# An antibody against citrate lyase acyl carrier protein

Let's begin with an arginine. It sits on a helix of our target, bacterial citrate lyase acyl carrier protein, and forms salt bridges with both chains of the starting antibody Fv. However plausible, the structures and binding effects here are computed, not measured.

Target: MEIYNKGIAGTLESSDAMITVEPNESGIELYVDSVVMNVYGRQIKELILKTLATLEVAKAKVTVIDKGALECTLKARLECAVYRSCDASRKNIPWENI

Starting design: VH: QVQLVQSGAEVKKPGSSVKVSCKASGGSFSSLSISWVRQAPGQGLEYLGYIEPFNGFTNYNEKFKGRVTITADKSTSTAYMELSSLRSEDTAVYYCAREVFDPSPSGGFEYVWGQGTMVTVSS VL: DVVMTQSPLSLPVTLGQPASISCRSSQSLLNLYGFTDLNWFQQRPGQSPRRLIYKASNRSSGVPDRFSGSGSGTDFTLKISRVEAEDVGVYYCMQDLNFRLTFGQGTKLEIK

The predicted pose of the binder on its target:
């Protein structure tokens, strides 16, 4: 998948994470800020990178602000942010205009 | 084909400082972690600290807190470890290691090691 | 810190015979996402460490299938089914549950 626009998912509430996905010129740039950084920061980074690889995202800037989210929440927020960041013009041939 | 190339061996006097470099090639530097580990002659492996080059986040072994400074320069894809107030027991081979992510089915985080830098502390 | 304890620390083995190295962690290495963050490294004389096993039981690329890892929670084992001359070196378990890496003391494998 290619990233064309800024996509955001989630909240800054307890047990949630806010994930922002933006275009990048080369590779993945990942920033993680977590209330549990010293304990789970590496694990969160691994989860984010594995999920991006599964979605076939080769180029992105990803910012994760984690307030103690569960694995399933982190994955769901990331997937949502990725889908929101995809340019609709890539998938969108407007049938109204044809 | 990620490679780490470290700076050459150094001989230092007690009380001085050493700065070891670790240049990365063949991959994205910005999304990876750099760890520093040492091995004194005939001894096991000992963690010094860690840096995320993108955001500058560091973690240090408390044994070395206050003597170790780890930095990274993204423009040159190079990490540095500086150890101050050197003592004879700091004589060791110093390794950098980086985590790389392998997206293949058999992959995950993997460690790539530099060749090591011998630091000898003697008068 | 997570303390890693290896046994034995010295392992003389007859060529062609099996070898087994034990590692115990002071806390569970099961991470939040269901992976066990236990690695085995081999260090041949004069060389940098080389990873053999990751996530407790997965062989790294290019590692012979005579090497196997097992275990979960706090107790782990590296096995070599048939020791070869090239297997001489020091073996370390290492946890990477988070950024602060800790290593076992090492097990020196020698051919007797």
């Amino acid at each position: 998948m290619e990233i064309y626009n800024k996509g955001i998912a989630g909240t800054l509430e307890s047990s949630d994470a806010m994930i922002t996905v933006e275009p990048n010129e080369s590779g993945i740039e990942l920033y993680v800020d977590s209330v549990v950084m010293n304990v789970y920061g590496r694990q969160i980074k691994e989860l984010i990178l594995k999920t991006l690889a599964t979605l076939e995202v080769a180029k992105a800037k990803v910012t994760v602000i984690d307030k103690g989210a569960l694995e399933c929440t982190l994955k769901a927020r990331l997937e949502c942010a990725v889908y929101r960041s995809c340019d609709a013009s890539r998938k969108n041939i407007p049938w109204e205009n044809i | 084909q990620v490679q780490l190339v470290q700076s050459g061996a150094e001989v230092k006097k007690p009380g001085s400082s050493v700065k070891v470099s670790c240049k990365a090639s063949g991959g994205s530097f910005s999304s990876l972690s750099i760890s520093w580990v040492r091995q004194a002659p005939g001894q096991g492996l000992e963690y010094l600290g860690y840096i995320e080059p993108f955001n500058g986040f560091t973690n240090y072994n408390e044994k070395f807190k206050g003597r170790v400074t780890i930095t990274a320069d993204k423009s040159t894809s190079t990490a540095y470890m500086e150890l101050s107030s050197l003592r004879s027991e700091d004589t060791a081979v110093y390794y950098c290691a980086r985590e790389v992510f392998d997206p293949s089915p058999s992959g995950g985080f993997e460690y790539v090691w530099g060749q090591g830098t011998m630091v000898t502390v003697s008068s | 810190d997570v303390v890693m304890t290896q046994s034995p620390l010295s392992l003389p083995v007859t060529l062609g015979q099996p070898a087994s190295i034990s590692c115990r962690s002071s806390q569970s290495l099961l991470n939040l996402y269901g992976f066990t963050d236990l690695n085995w490294f081999q260090q041949r004389p004069g060389q940098s460490p080389r990873r053999l096993i990751y996530k407790a039981s997965n062989r790294s690329s290019g590692v012979p299938d005579r090497f196997s890892g097992s275990g979960s929670g706090t107790d782990f084992t590296l096995k070599i089914s048939r020791v070869e001359a090239e297997d001489v070196g020091v073996y370390y378990c290492m946890q990477d549950l988070n950024f602060r890496l800790t290593f076992g003391q090492g097990t020196k494998l020698e051919i007797k």

Numbering is sequential along each chain. Antibody residues are labelled heavy-chain or light-chain; the rest, like our Arg42, belong to the target. The starting design is the current lead until something ranks better.

## Trial 1

We start with light-chain Asp37Tyr/Phe99Asp. The original aspartate pairs with Arg42, and the phenylalanine lies against Met37, Gly41 and Arg42.

The variant ranks far worse, with no reliable pose. Losing a salt bridge and a greasy contact together may be too costly, but we cannot separate the two.

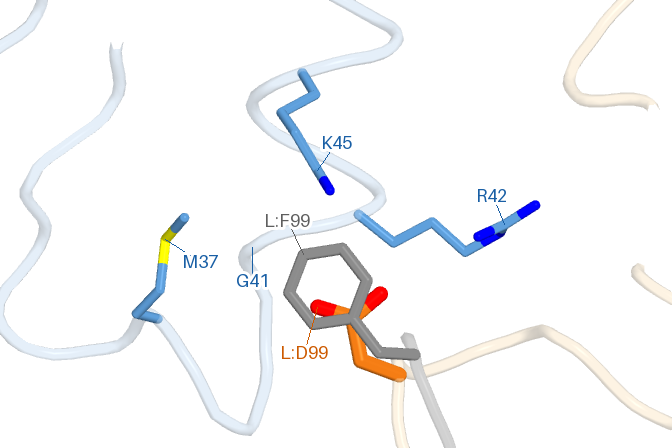
Light-chain Phe99Asp near Met37, Gly41 and Arg42, with the old side chain gray, the new orange and target residues blue. Dashes in these pictures mark polar contacts in a single prediction; the discussion ignores those that don't recur across predictions.

## Trial 2

Heavy-chain Ser28Leu joins light-chain Tyr33Arg/Asp96Trp. The serine grazes Ile28, the tyrosine covers Gln43, Ile44, Leu47 and Glu71, and the aspartate holds Arg42 by charge and a backbone hydrogen bond.

The predicted effect is strongly negative, and the antibody cannot be placed confidently. Perhaps tryptophan crowds Arg42, while arginine suits the partly hydrophobic patch poorly.

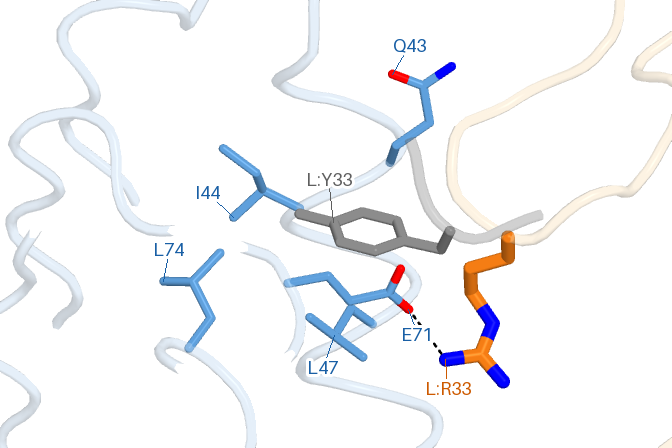
Light-chain Tyr33Arg beside Gln43, Ile44, Leu47 and Glu71.

## Trial 3

Now take heavy-chain Phe57Asp/Asn59Pro with light-chain Asp96Gly. The old residues respectively rest on Met37, brush Asn38 and pair with Arg42.

This is predicted to bind far worse. No dependable pose emerges; plausibly both packing and charge pairing suffer, and proline may distort its loop.

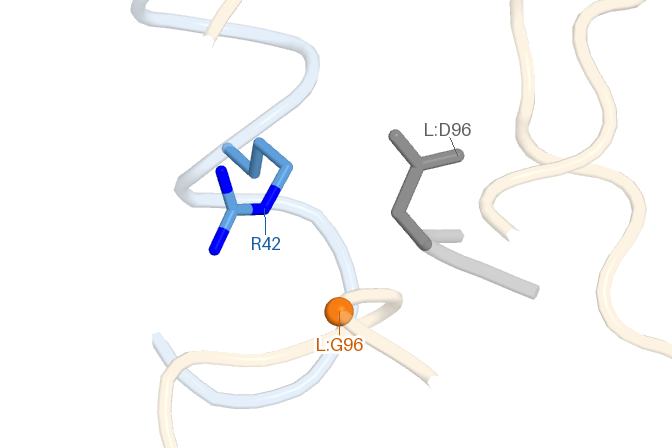
Light-chain Asp96Gly beside Arg42.

## Trial 4

In heavy-chain Ser31Met/Phe54Leu/Glu99Ser, we replace a hydrogen-bond partner of the Ile28 backbone, a ring against Glu29 and Tyr31, and an acid paired with Arg42.

The set is predicted to be harmful. Methionine reaches Ile28 and Leu49, its backbone bonding to Lys45, and leucine meets Leu30 and Tyr31. The new serine holds nothing steadily, so the lost salt bridge may outweigh those contacts.

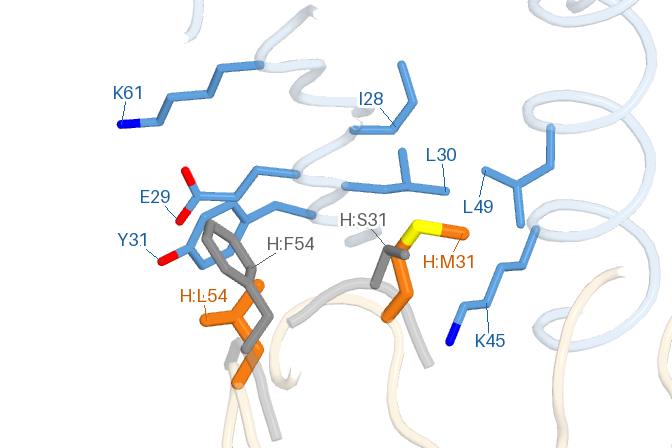
Heavy-chain Ser31Met/Phe54Leu among Ile28, Leu30, Tyr31 and Leu49.

## Trial 5

Heavy-chain Phe57His accompanies light-chain Asn31Phe/Leu32Tyr. The outgoing side chains touch Met37, Gln43 and Tyr40, respectively.

The combination ranks far worse and leaves the pose uncertain. Two larger neighbours might overcrowd CDR-L1 against the helix.

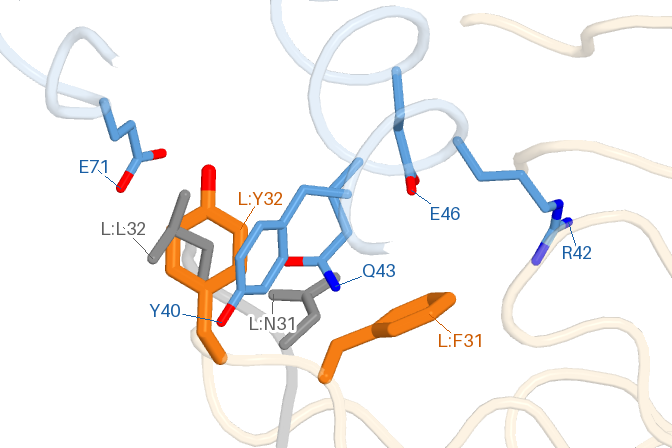
Light-chain Asn31Phe/Leu32Tyr near Tyr40, Gln43 and Glu46.

## Trial 6

Next come heavy-chain Tyr111Trp and light-chain Tyr33Lys/Phe99Asn. The first tyrosine skims Arg42, the second covers the Ile44 and Leu47 patch, and the phenylalanine spans Met37, Gly41 and Arg42.

They are predicted to destabilize the complex. Tryptophan still only skims Arg42, lysine keeps just Glu71, and asparagine just Arg42. Heavy-chain Phe57 also leaves Met37. Lost hydrophobic packing is the likely cost.

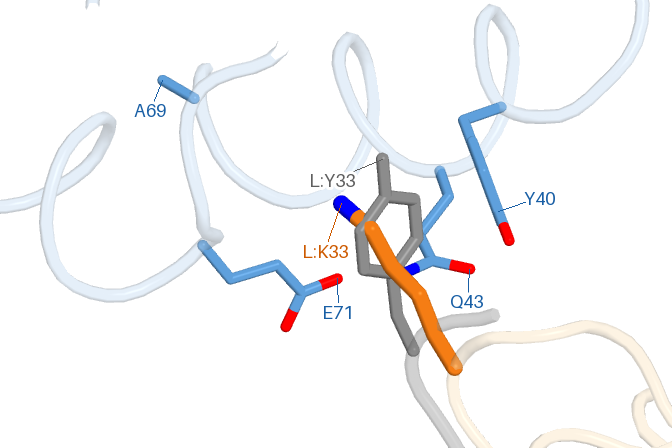
Light-chain Tyr33Lys near Gln43 and Glu71, with the old binder overlaid on the new pose.

## Trial 7

Consider heavy-chain Leu32Arg/Glu52Ser/Gly108Tyr. The glutamate lightly touches Met37 and Lys45; the other two have no lasting target contact.

Binding is predicted to be much worse, with no trustworthy pose. The sparse old contacts don't explain this, though the larger side chains might disturb the loops.

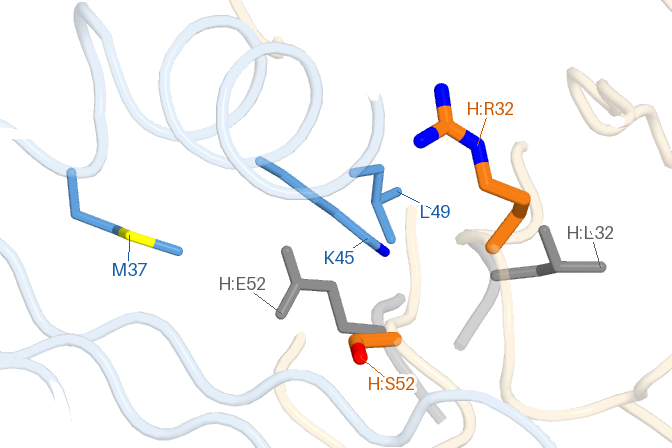
Heavy-chain Leu32Arg/Glu52Ser near Met37, Lys45 and Leu49, overlaid on the earlier pose.

## Trial 8

Heavy-chain Asn55Asp/Phe57Tyr alters CDR-H2, where asparagine grazes Tyr31 and Val32 and phenylalanine leans on Met37.

These modest chemical changes are predicted to be very harmful, and the pose is unresolved. The added charge may be unwelcome beside a strand carrying Asp33, but neither mutation is tested alone.

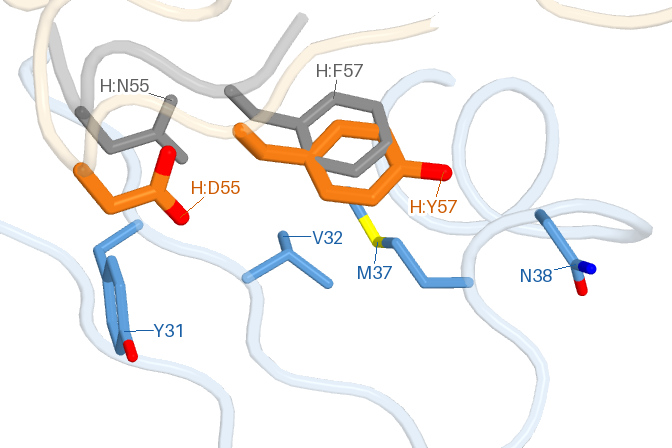
Heavy-chain Asn55Asp/Phe57Tyr beside Tyr31, Val32, Met37 and Asn38.

## Trial 9

We pair heavy-chain Tyr111Trp, at the fringe of Arg42, with light-chain Asn31Ser, where asparagine contacts Gln43.

The pair is predicted to be harmless, ranking about level, so the current lead stays. Serine keeps Gln43 and tryptophan makes no steady contact, suggesting that little of value changes.

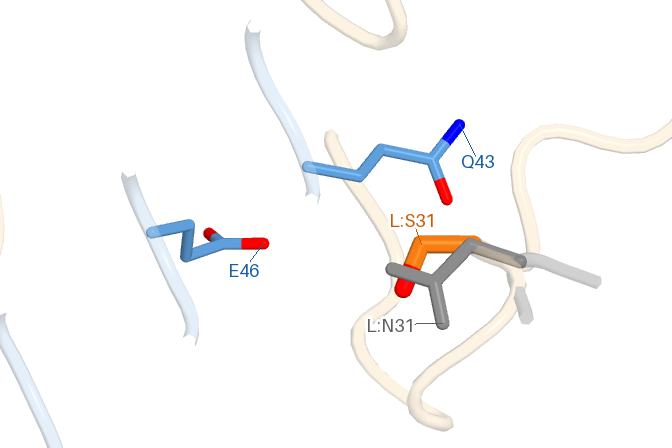
Light-chain Asn31Ser beside Gln43 and Glu46.

## Trial 10

Heavy-chain Tyr111Ser comes with light-chain Asn31Arg/Phe35Tyr. The asparagine sits against Gln43, while the tyrosine and phenylalanine only brush Arg42 and Lys50, respectively.

This ranks far worse, without a credible pose. One possibility is that a long, positive side chain fits badly so near Arg42.

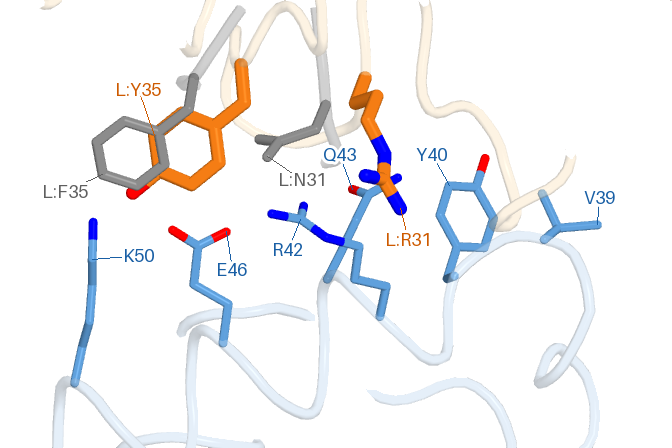
Light-chain Asn31Arg/Phe35Tyr near Arg42, Gln43 and Lys50, overlaid on the earlier pose.

## Trial 11

Here we have heavy-chain Phe57Tyr/Asp102Thr and light-chain Tyr33Phe. The old phenylalanine touches Met37, the aspartate has no steady target partner, and the tyrosine covers the Ile44 and Leu47 patch.

The predicted effect is positive, and all three enter the current lead. The new tyrosine keeps Met37 and hydrogen-bonds to Asn38, threonine grazes Leu49, and phenylalanine preserves the patch contacts. Heavy-chain Phe101 also gains Ile28, Leu30 and Lys45. The added bond and packing probably contribute, which turns suspicion in trial 8 toward heavy-chain Asn55Asp.

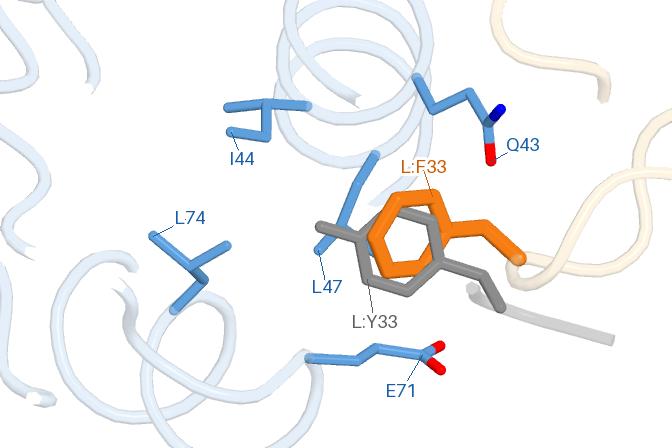
Light-chain Tyr33Phe against Gln43, Ile44, Leu47 and Glu71.

## Trial 12

Light-chain Asn31Ser/Phe33Val replaces an asparagine that now touches Gln43 and hydrogen-bonds to Glu46, plus the ring on that same patch.

The variant is predicted to bind better and becomes the current lead. Serine retains both interactions. Valine rests on Glu46 and Leu47, its backbone bonding to Lys50. That bond may help, since serine brings no evident gain in trial 9, albeit in different company.

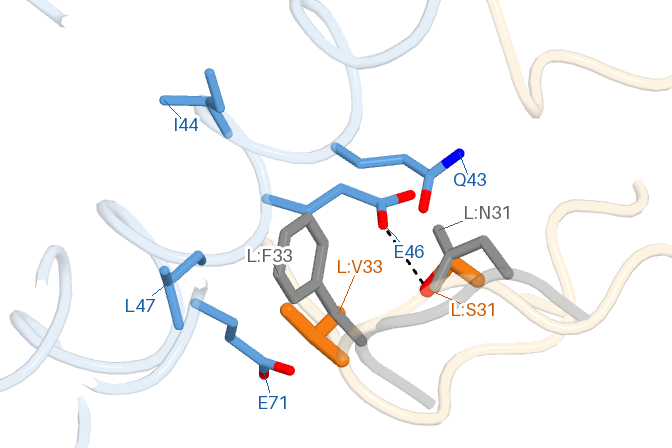
Light-chain Asn31Ser/Phe33Val near Gln43, Glu46 and Leu47.

## Trial 13

Heavy-chain Phe101Tyr joins light-chain Val33Phe/Asp37Tyr. The outgoing phenylalanine contacts Leu30, Lys45 and Leu49, and valine meets Glu46, Leu47 and Lys50. The aspartate now lacks its Arg42 bridge and lies near the like-charged Glu46.

Together they are predicted to stabilize the complex, and all carry forward. Heavy-chain Tyr101 hydrogen-bonds to Lys45 while touching Ile28, Leu30 and Leu49. Light-chain Phe33 regains its patch, and light-chain Tyr37 lies along Arg42, Gln43 and Glu46. Trading repulsion for packing plausibly helps, even though light-chain Asp96 loses its salt bridge.

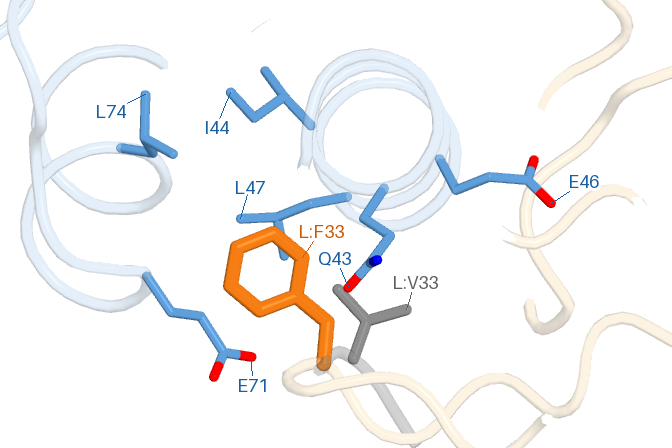
Light-chain Val33Phe among Gln43, Ile44, Leu47 and Glu71.

## Trial 14

We turn to heavy-chain Ser30Gln/Gly107Arg with light-chain Phe99Arg. Serine hydrogen-bonds to Tyr31, glycine skirts Glu46, Leu49 and Lys50, and phenylalanine covers Met37, Gly41 and Arg42.

The predicted effect is sharply negative. Glutamine merely grazes Tyr31, and the heavy-chain arginine finds no steady partner. The light-chain arginine makes a backbone bond to Asn38 but sits near Arg42 and Lys45, where repulsion is likely.

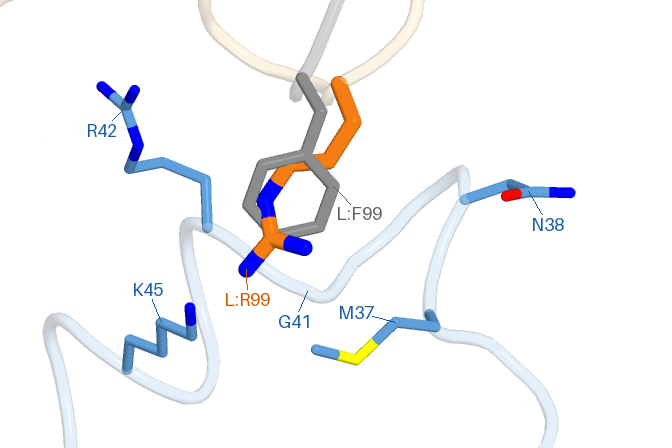
Light-chain Phe99Arg near Met37, Asn38, Arg42 and Lys45.

## Trial 15

Heavy-chain Glu52His accompanies light-chain Leu32Ser. The glutamate now rests on Met37 and pairs with Lys45; the leucine lies against Tyr40, its backbone bonding to Gln43.

The pair ranks far below the current lead. Histidine keeps only Met37, and serine scarcely reaches Gln43 and Glu71. The missing salt bridge and lost packing could both matter.

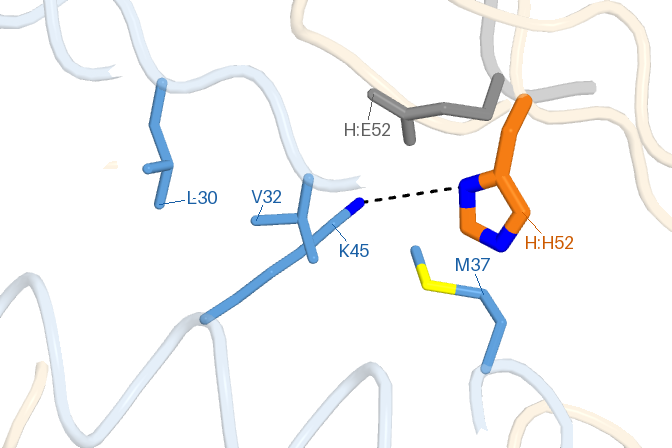
Heavy-chain Glu52His beside Met37 and Lys45.

## Trial 16

Heavy-chain Ser104Phe/Gly108Tyr changes CDR-H3, where serine brushes Leu49, Lys50 and Ala53 and the glycine backbone hydrogen-bonds to Glu46.

This is predicted to destabilize the complex greatly. Phenylalanine reaches Glu56 and Ala58, tyrosine holds nothing steadily, and heavy-chain Phe54 loses Val32, Asp33 and Thr63. The added bulk seems to shift the antibody.

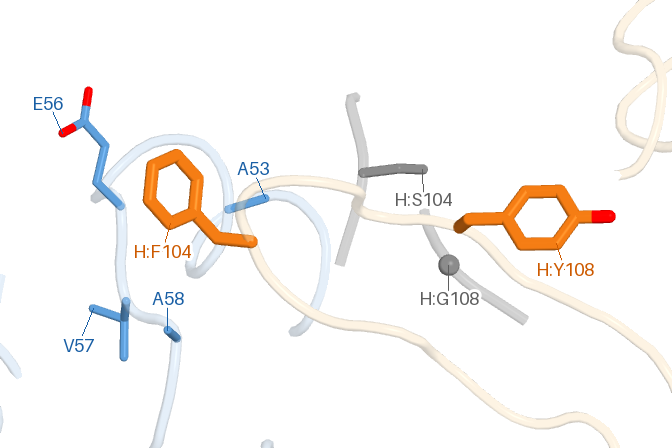
Heavy-chain Ser104Phe/Gly108Tyr near Ala53, Glu56 and Ala58, with the old binder overlaid on the new pose.

## What the predictions favor

The best design comes from trial 13 and ranks far better than the start, with a confidently modelled interface. It carries heavy-chain Phe57Tyr/Phe101Tyr/Asp102Thr and light-chain Asn31Ser/Tyr33Phe/Asp37Tyr.

Final design: VH: QVQLVQSGAEVKKPGSSVKVSCKASGGSFSSLSISWVRQAPGQGLEYLGYIEPFNGYTNYNEKFKGRVTITADKSTSTAYMELSSLRSEDTAVYYCAREVYTPSPSGGFEYVWGQGTMVTVSS VL: DVVMTQSPLSLPVTLGQPASISCRSSQSLLSLFGFTYLNWFQQRPGQSPRRLIYKASNRSSGVPDRFSGSGSGTDFTLKISRVEAEDVGVYYCMQDLNFRLTFGQGTKLEIK

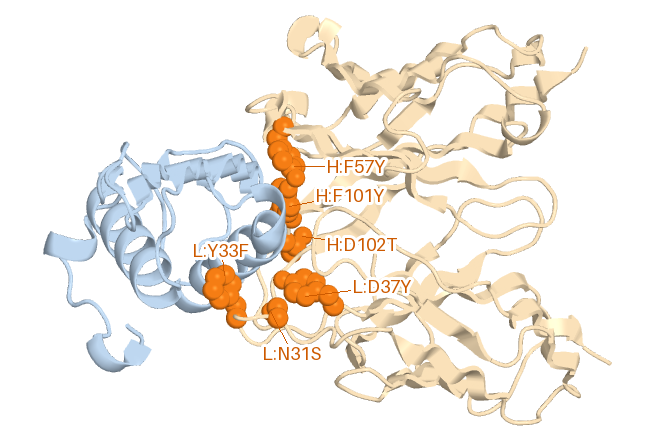
The final complex, with the target pale blue, the binder pale orange and changed side chains as orange spheres.

So what does this target want? The predictions favor acids at heavy-chain 52 and 99 facing Lys45 and Arg42, with light-chain Asp96 also against Arg42. Around them, they favor rings: heavy-chain Phe54 on the strands, heavy-chain Tyr57 and light-chain Phe99 on Met37, heavy-chain Tyr101 bonding to Lys45, and light-chain Tyr37 beside Glu46. Hydrophobic residues suit light-chain 32 and 33, over Tyr40 and Leu47.

The cautions come from combined mutations, so hold them loosely. The predictions discourage removing those central acids, putting charge at light-chain 33 or 99, and adding bulk at light-chain 31 or heavy-chain Gly108.